# Reading a minibinder's interface with ribosomal protein L22

The starting design is a 70-residue helical minibinder that sits against a largely helical, positively charged face of its target, the archaeal 60S ribosomal protein L22.

Target: MTIEVRELRDKADGETVKDLISFLEKRIDAEVKVAGREITIDEENAPSKAYLRVLIRKFLHQMELKEDFRVISSKENVFTIKERKGAREE

Starting design: PPAWAAAGMSPEDVIDFVIDEMDGMGLLEKLNKDKSEAARRHQERLDRILDDDDPDGMLALRDDVIRVYQ

The two are predicted to dock like this:
Amino acid sequence: MTIEVRELRDKADGETVKDLISFLEKRIDAEVKVAGREITIDEENAPSKAYLRVLIRKFLHQMELKEDFRVISSKENVFTIKERKGAREE
Amino acid sequence: PPAWAAAGMSPEDVIDFVIDEMDGMGLLEKLNKDKSEAARRHQERLDRILDDDDPDGMLALRDDVIRVYQ
Repeated sequence: MTIEVRELRDKADGETVKDLISFLEKRIDAEVKVAGREITIDEENAPSKAYLRVLIRKFLHQMELKEDFRVISSKENVFTIKERKGAREE
Repeated sequence: PPAWAAAGMSPEDVIDFVIDEMDGMGLLEKLNKDKSEAARRHQERLDRILDDDDPDGMLALRDDVIRVYQ
């Protein structure tokens, strides 16, 4: 599974993506890697898609980024963290 | 109006509250680790609820999941 973090990296603090990686590493058994503007979660011991979305949502809430970013399902195994401009989280 | 709207809660607030409630009960981890078809269907419901920000769907899912894992 893949998380696209281009907008998070570009629009938030430069350390925010690293914080997300650390948050996920503490809460899942699968290996978490960064490749360019994407976070990749290894298939071995990977969380379900729904559970991963819960974790990302909890991260955004904890970092007080919930008002600035939302998580969308861009493809079957890909989430994208997108900047909010008055739109509801999808 | 729904109880959550009457209490002044946004759809997102309701969903985050229920997430925290279910997580504290260990239900989200149980659902994640359960490989049955029923668990898969609950996970698909959860993913759509989170995508749509559907608070009434989230409340219904919570109740169904509690019945499965209590």

All structures and binding effects here are computed predictions, not measurements.

The binder's helix 2 forms salt bridges with target R57, K58, K66 and R84. Helix 3 meets target S48 and Y51, while helix 4 and the following loop lie along target K49, A50, R53 and R57. Each variant changes one binder residue and is compared with the reference, the best design so far.

## Helices 3 and 4 and the adjoining loop

Q: Rank K33L against the reference: which binds the target more strongly?

A: The reference, by a wide predicted margin. Binder K33 has no steady target contact, yet with leucine there the binder cannot be placed reliably. The contacts do not explain why.

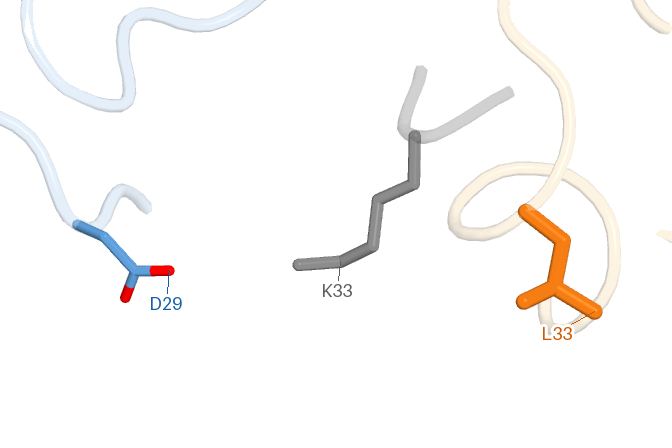
K33L near target D29, with the variant overlaid on the reference's pose, the old side chain gray, the new one orange and target residues blue. Each close-up shows one of several predicted models, with close polar atoms joined by dashes; the text goes by what most predictions agree on, which may be fewer bonds.

Q: Is the D47H variant better, worse or a tie?

A: A predicted tie. Aspartate rests against target K49 and A50 and forms salt bridges with K49 and R53. Histidine loses the bridges but lies against target K49 and F79, so new packing may offset lost charge pairing.

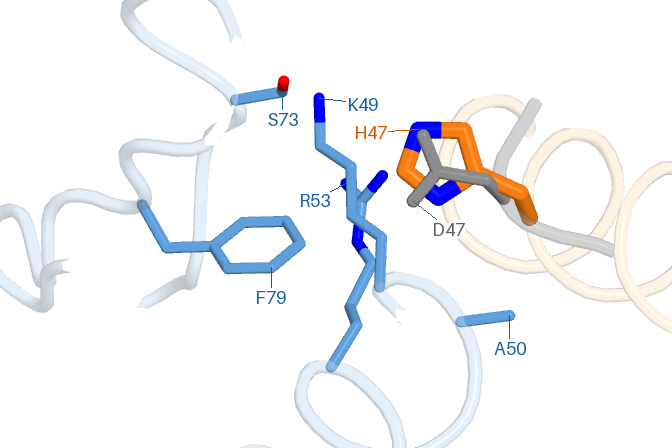
D47H with target K49, A50, R53 and F79.

Q: Is D53Y worth pursuing for binding?

A: No, it is predicted to bind worse. The binder's loop aspartate pairs with target R57, whereas tyrosine only grazes R57 and R70. A neutral ring is apparently a poor substitute for that charge.

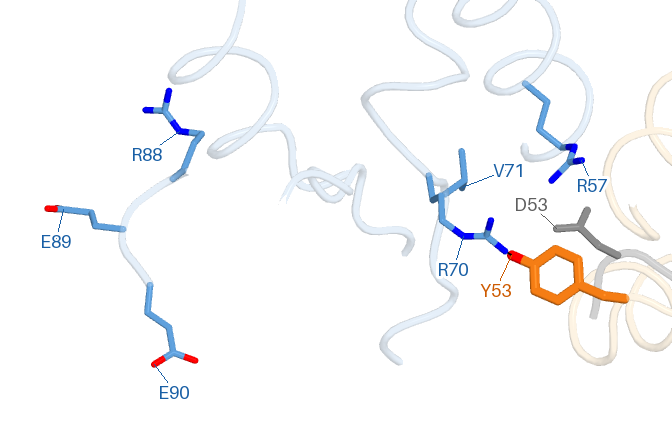
D53Y with nearby target residues, including R57 and R70.

Q: E29G: keep or toss, binding-wise?

A: Either; predicted binding is about the same, and the reference stays. Glutamate and glycine alike only brush target Y51 from helix 3, so there seems little contact to lose.

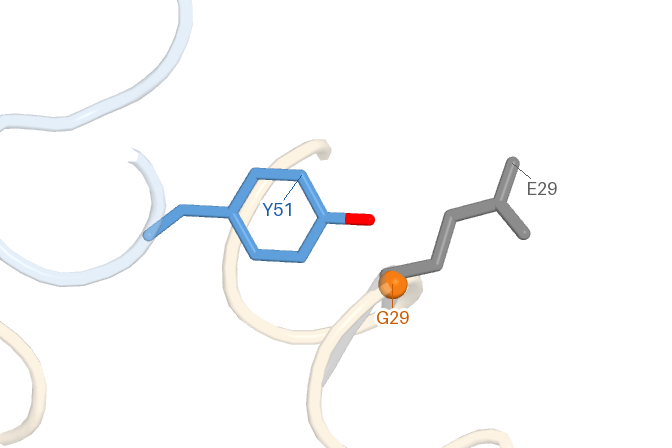
E29G beside target Y51.

Q: Which binds more strongly, D51Y or the reference?

A: Neither; they are modelled as about equivalent. Helix 4 loses a salt bridge to target R53, and the tyrosine finds no lasting partner. New packing elsewhere, binder D16 against target H61 and binder L46 against target V54, may compensate.

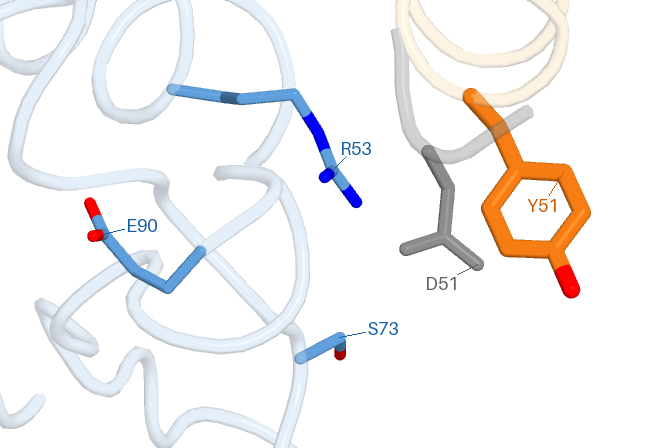
D51Y with target R53, S73 and E90.

## Nonpolar side chains of helices 2 and 3

Q: Which tag fits I19D: better, worse or tie?

A: Worse, and by far, in the prediction. Isoleucine on helix 2 leans against target K58; with aspartate, no dependable binding arrangement emerges. Lysine has a long hydrocarbon stem beneath its charge, and this position probably needs to pack against it.

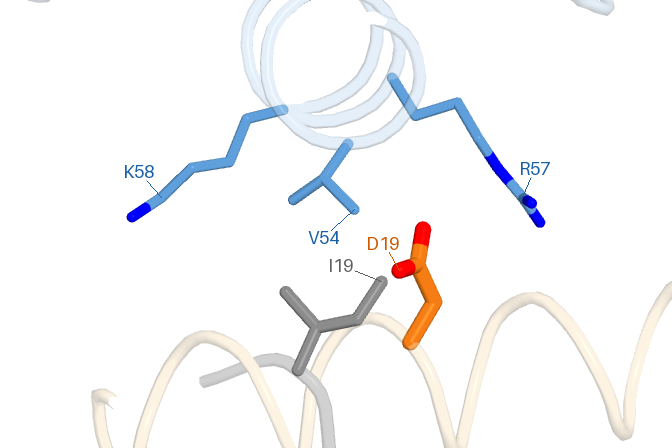
I19D with target V54, R57 and K58.

Q: Does L28N deserve pursuing?

A: Not for binding, which is predicted to be essentially unchanged. Both leucine and asparagine sit against target Y51, suggesting that this helix 3 contact tolerates a polar side chain of similar shape.

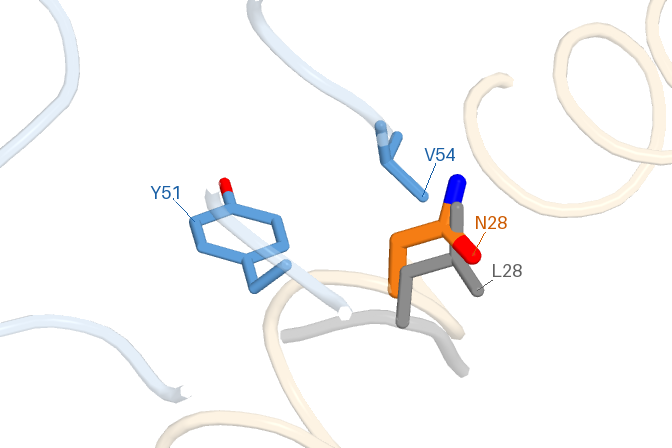
L28N with target Y51 and V54.

Q: For binding, do we keep or toss I15V?

A: Keep; predicted binding improves, and this variant becomes the reference. Valine is one carbon smaller than isoleucine but still branched and nonpolar. Both merely skim target R57 from helix 2, so the contacts leave the gain unexplained.

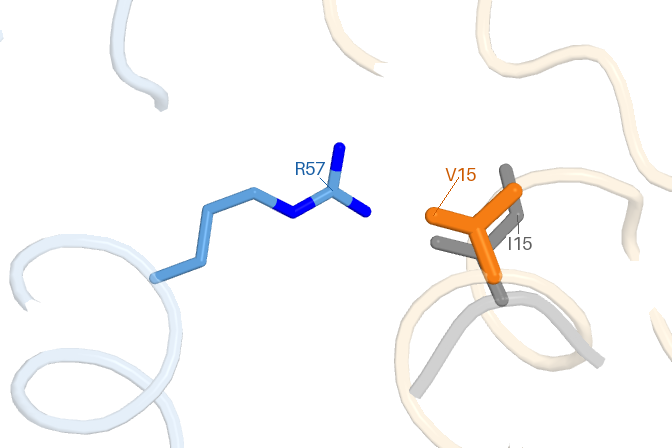
I15V beside target R57.

## Helix 4 and neighbouring helix 5

Q: Set D47M against the reference: which holds the target more strongly?

A: The variant is predicted to be stronger, and it is carried forward. In the I15V reference, binder D47 makes only glancing contact with target K49, A50 and R53. Methionine settles against all three and reaches target F79, plausibly because a flexible, nonpolar chain fits among their hydrocarbon surfaces. Binder E12 and I19 also gain contacts with target R57, and binder Q43 replaces L46 against target A50.

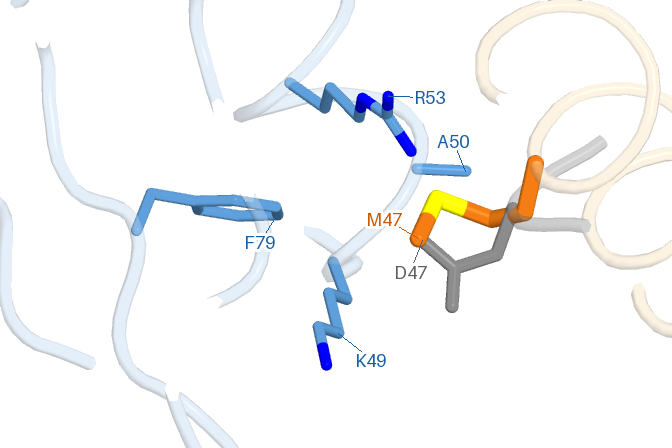
D47M with target K49, A50, R53 and F79.

Q: Better, worse or tie for V65L?

A: A tie, as computed. Neither side chain on helix 5 steadily engages the target. Binder Q43 loses its hydrogen bond to target S48, without evident cost.

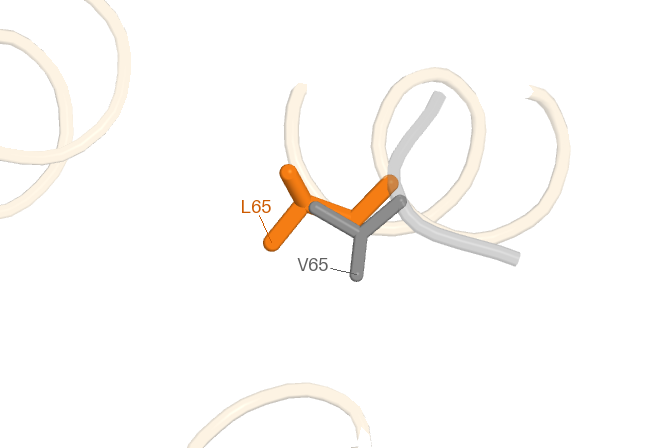
V65L, with no target residue near enough to draw.

## Polar contacts of helices 2 and 3

Q: Is D23N a change to pursue for binding?

A: No, it is expected to bind far worse. Aspartate on helix 2 forms salt bridges with target R27 and K58, while the similarly sized but neutral asparagine holds no steady contact, which points to charge as the requirement. Along the same helix, E12 and V15 lose contacts with target R57, and D16 with target H61.

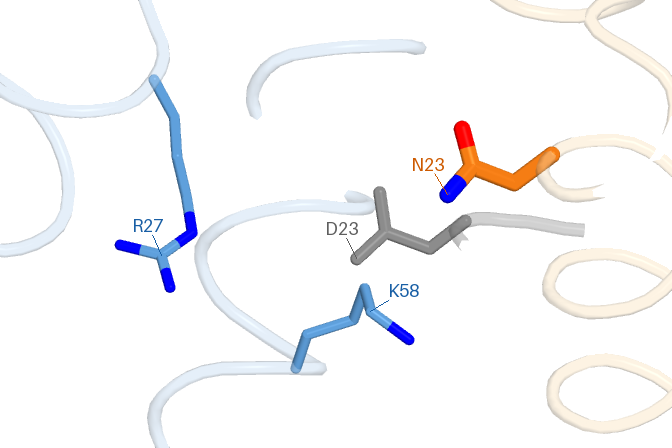
D23N with target R27 and K58.

Q: N32Y: keep it or toss it?

A: Toss; predicted binding falls sharply. Asparagine nestles against target P47 and Y51 and hydrogen-bonds to the S48 backbone. Tyrosine lacks that bond and lies against target A50, Y51 and V54. Its bulk may unsettle the interface, since binder L28 also loses target Y51, and binder E12 and Q43 lose hydrogen bonds.

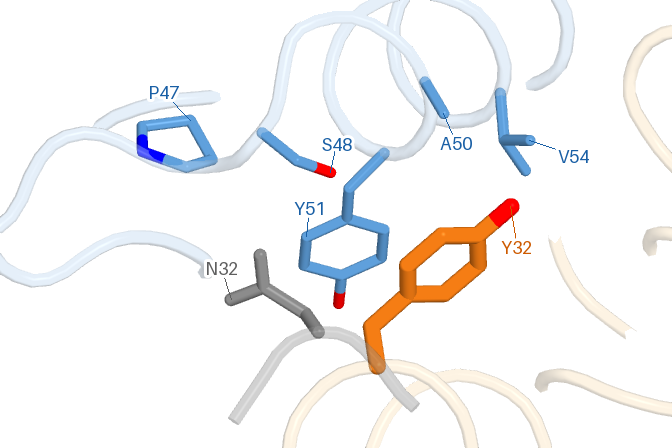
N32Y with target P47, S48, A50, Y51 and V54.

## Either side of the loop between helices 4 and 5

Q: How does P55A rank against the reference for binding?

A: The variant is modelled as stronger and becomes the reference. Neither proline nor alanine here on helix 5 keeps contact with the target. Alanine frees the backbone from proline's ring, so an effect on the binder's own fold is possible, but the contacts offer no explanation.

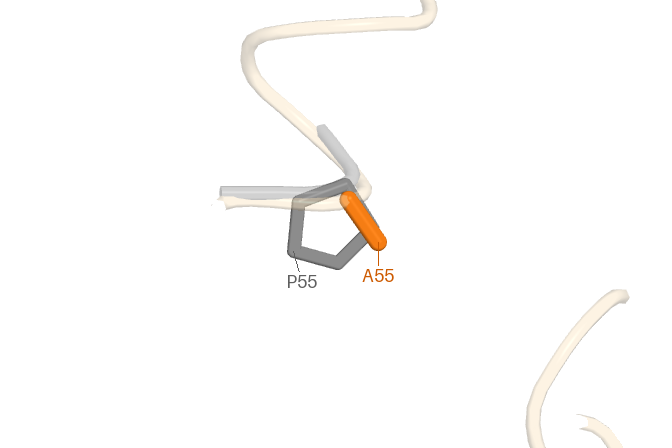
P55A, with no target residue within drawing distance.

Q: How would you tag the reversal M47D: better, worse or tie?

A: Worse, by prediction. Aspartate makes a salt bridge and a backbone hydrogen bond with target R53 but gives up methionine's packing against K49, A50, R53 and F79. Binder Q43 also leaves target A50. Broad packing again seems worth more here than a charge pair.

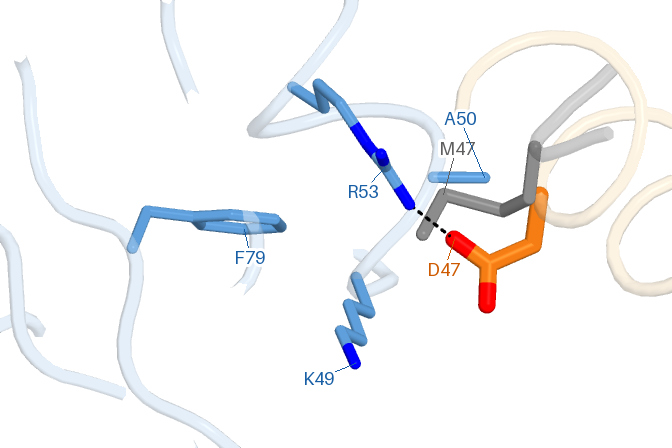
M47D with target K49, A50, R53 and F79.

## Along the target helix from Y51 to K58

Q: Is the V15N variant worth following up?

A: No, its computed binding is far worse. In this reference valine rests on target R57, but asparagine hardly reaches it, and binder D53 loses its salt bridge to the same arginine. A nonpolar neighbour may help hold that arginine in place.

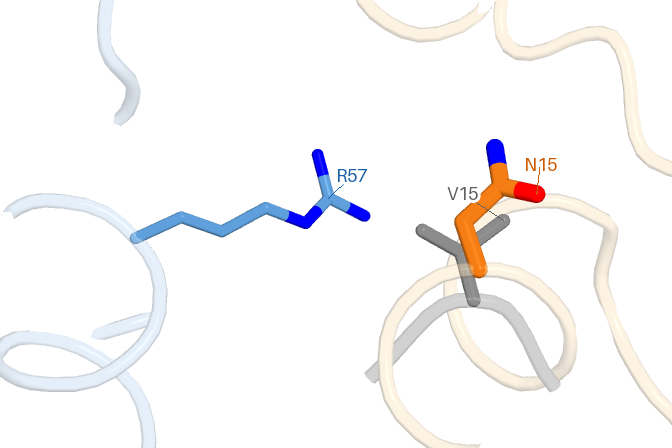
V15N beside target R57.

Q: Binding-wise, is L28I one to keep or toss?

A: Toss; modelled binding worsens. Isoleucine retains leucine's contact with target Y51 and adds V54, but binder I19 loses target V54 and binder Q43 loses its bond to target S48. Since asparagine is tolerated in an earlier reference, the trouble may be isoleucine's branching close to the backbone.

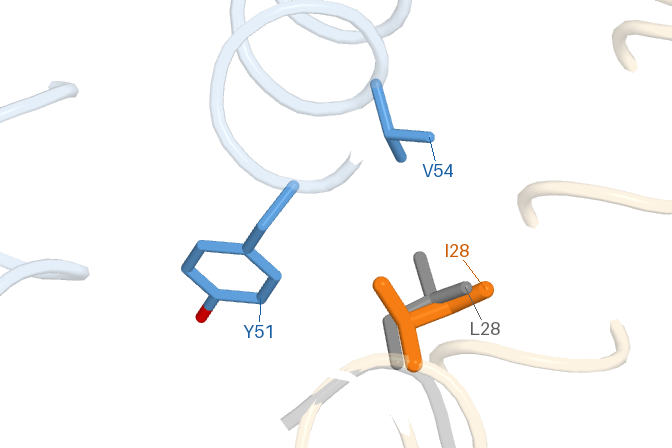
L28I with target Y51 and V54.

Q: Between D20L and the reference, which is the stronger binder?

A: The reference is predicted to bind more strongly. Leucine on helix 2 still touches target K58 but cannot reproduce aspartate's salt bridge. At this position, pairing with the lysine's charge appears more useful than packing against it.

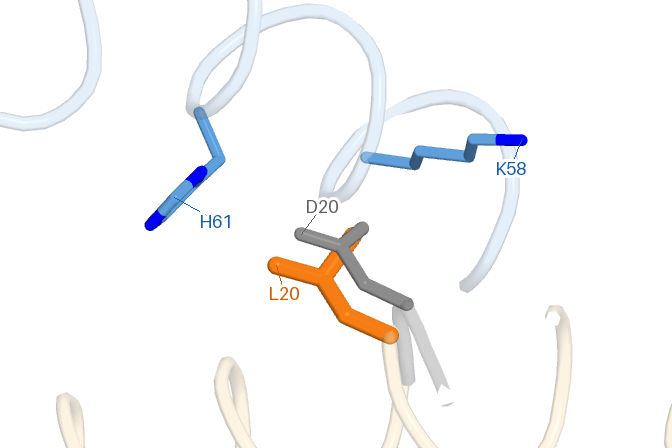
D20L with target K58 and H61.

Q: Does L50Y count as better, worse or a tie?

A: Worse, with a large predicted loss. Leucine on helix 4 fits against target R53 and R57, and tyrosine touches both plus V54. The added contact does not explain the drop, though the larger, rigid ring may crowd the site.

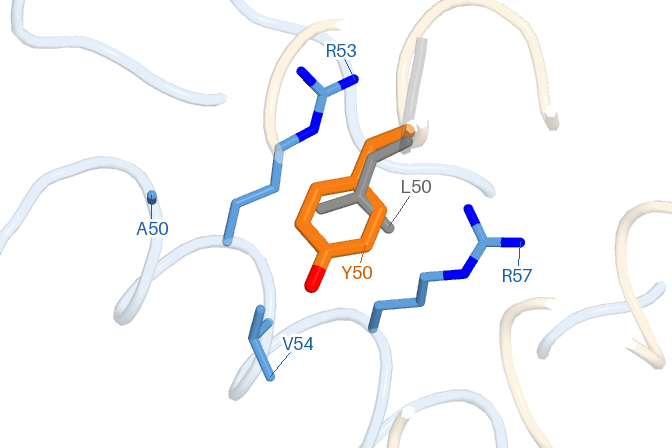
L50Y with target A50, R53, V54 and R57.

## The whole interface

The best design carries I15V, D47M and P55A. It is predicted to bind far better than the starting design, and its interface is modelled with confidence.

Best design: PPAWAAAGMSPEDVVDFVIDEMDGMGLLEKLNKDKSEAARRHQERLMRILDDDDADGMLALRDDVIRVYQ

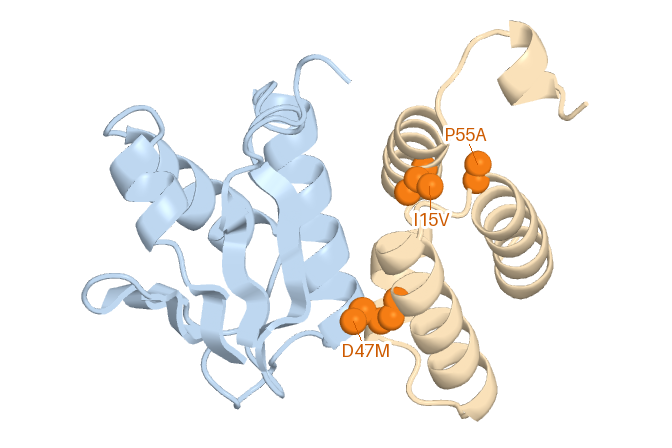
The whole final complex, with the target pale blue, the binder pale orange and side chains that differ from the start as orange spheres.

The predictions favor a binder that combines acidic side chains with well-fitted nonpolar ones. Binder D20 and D23 pair with target K58, and binder D53 with target R57; the neutral replacement tried at each weakens predicted binding, most severely at position 23. Binder E12, D13 and D16 add salt bridges whose importance is untested, while the bridge from D51 appears dispensable.

For packing, the predictions favor small, nonpolar valine at binder position 15, isoleucine at 19 and leucine at 50, all gathered around target R57, with flexible methionine at 47 reaching target F79. On helix 3, they favor asparagine at 32 for its hydrogen bond to the target S48 backbone, and accept leucine or asparagine at 28. Away from steady contacts, they prefer lysine to leucine at 33 and alanine to proline at 55.

The binder changes to avoid, on these predictions, are polar side chains at 15 and 19, bulky rings at 32 and 50, isoleucine at 28, and loss of negative charge at 20, 23 and 53.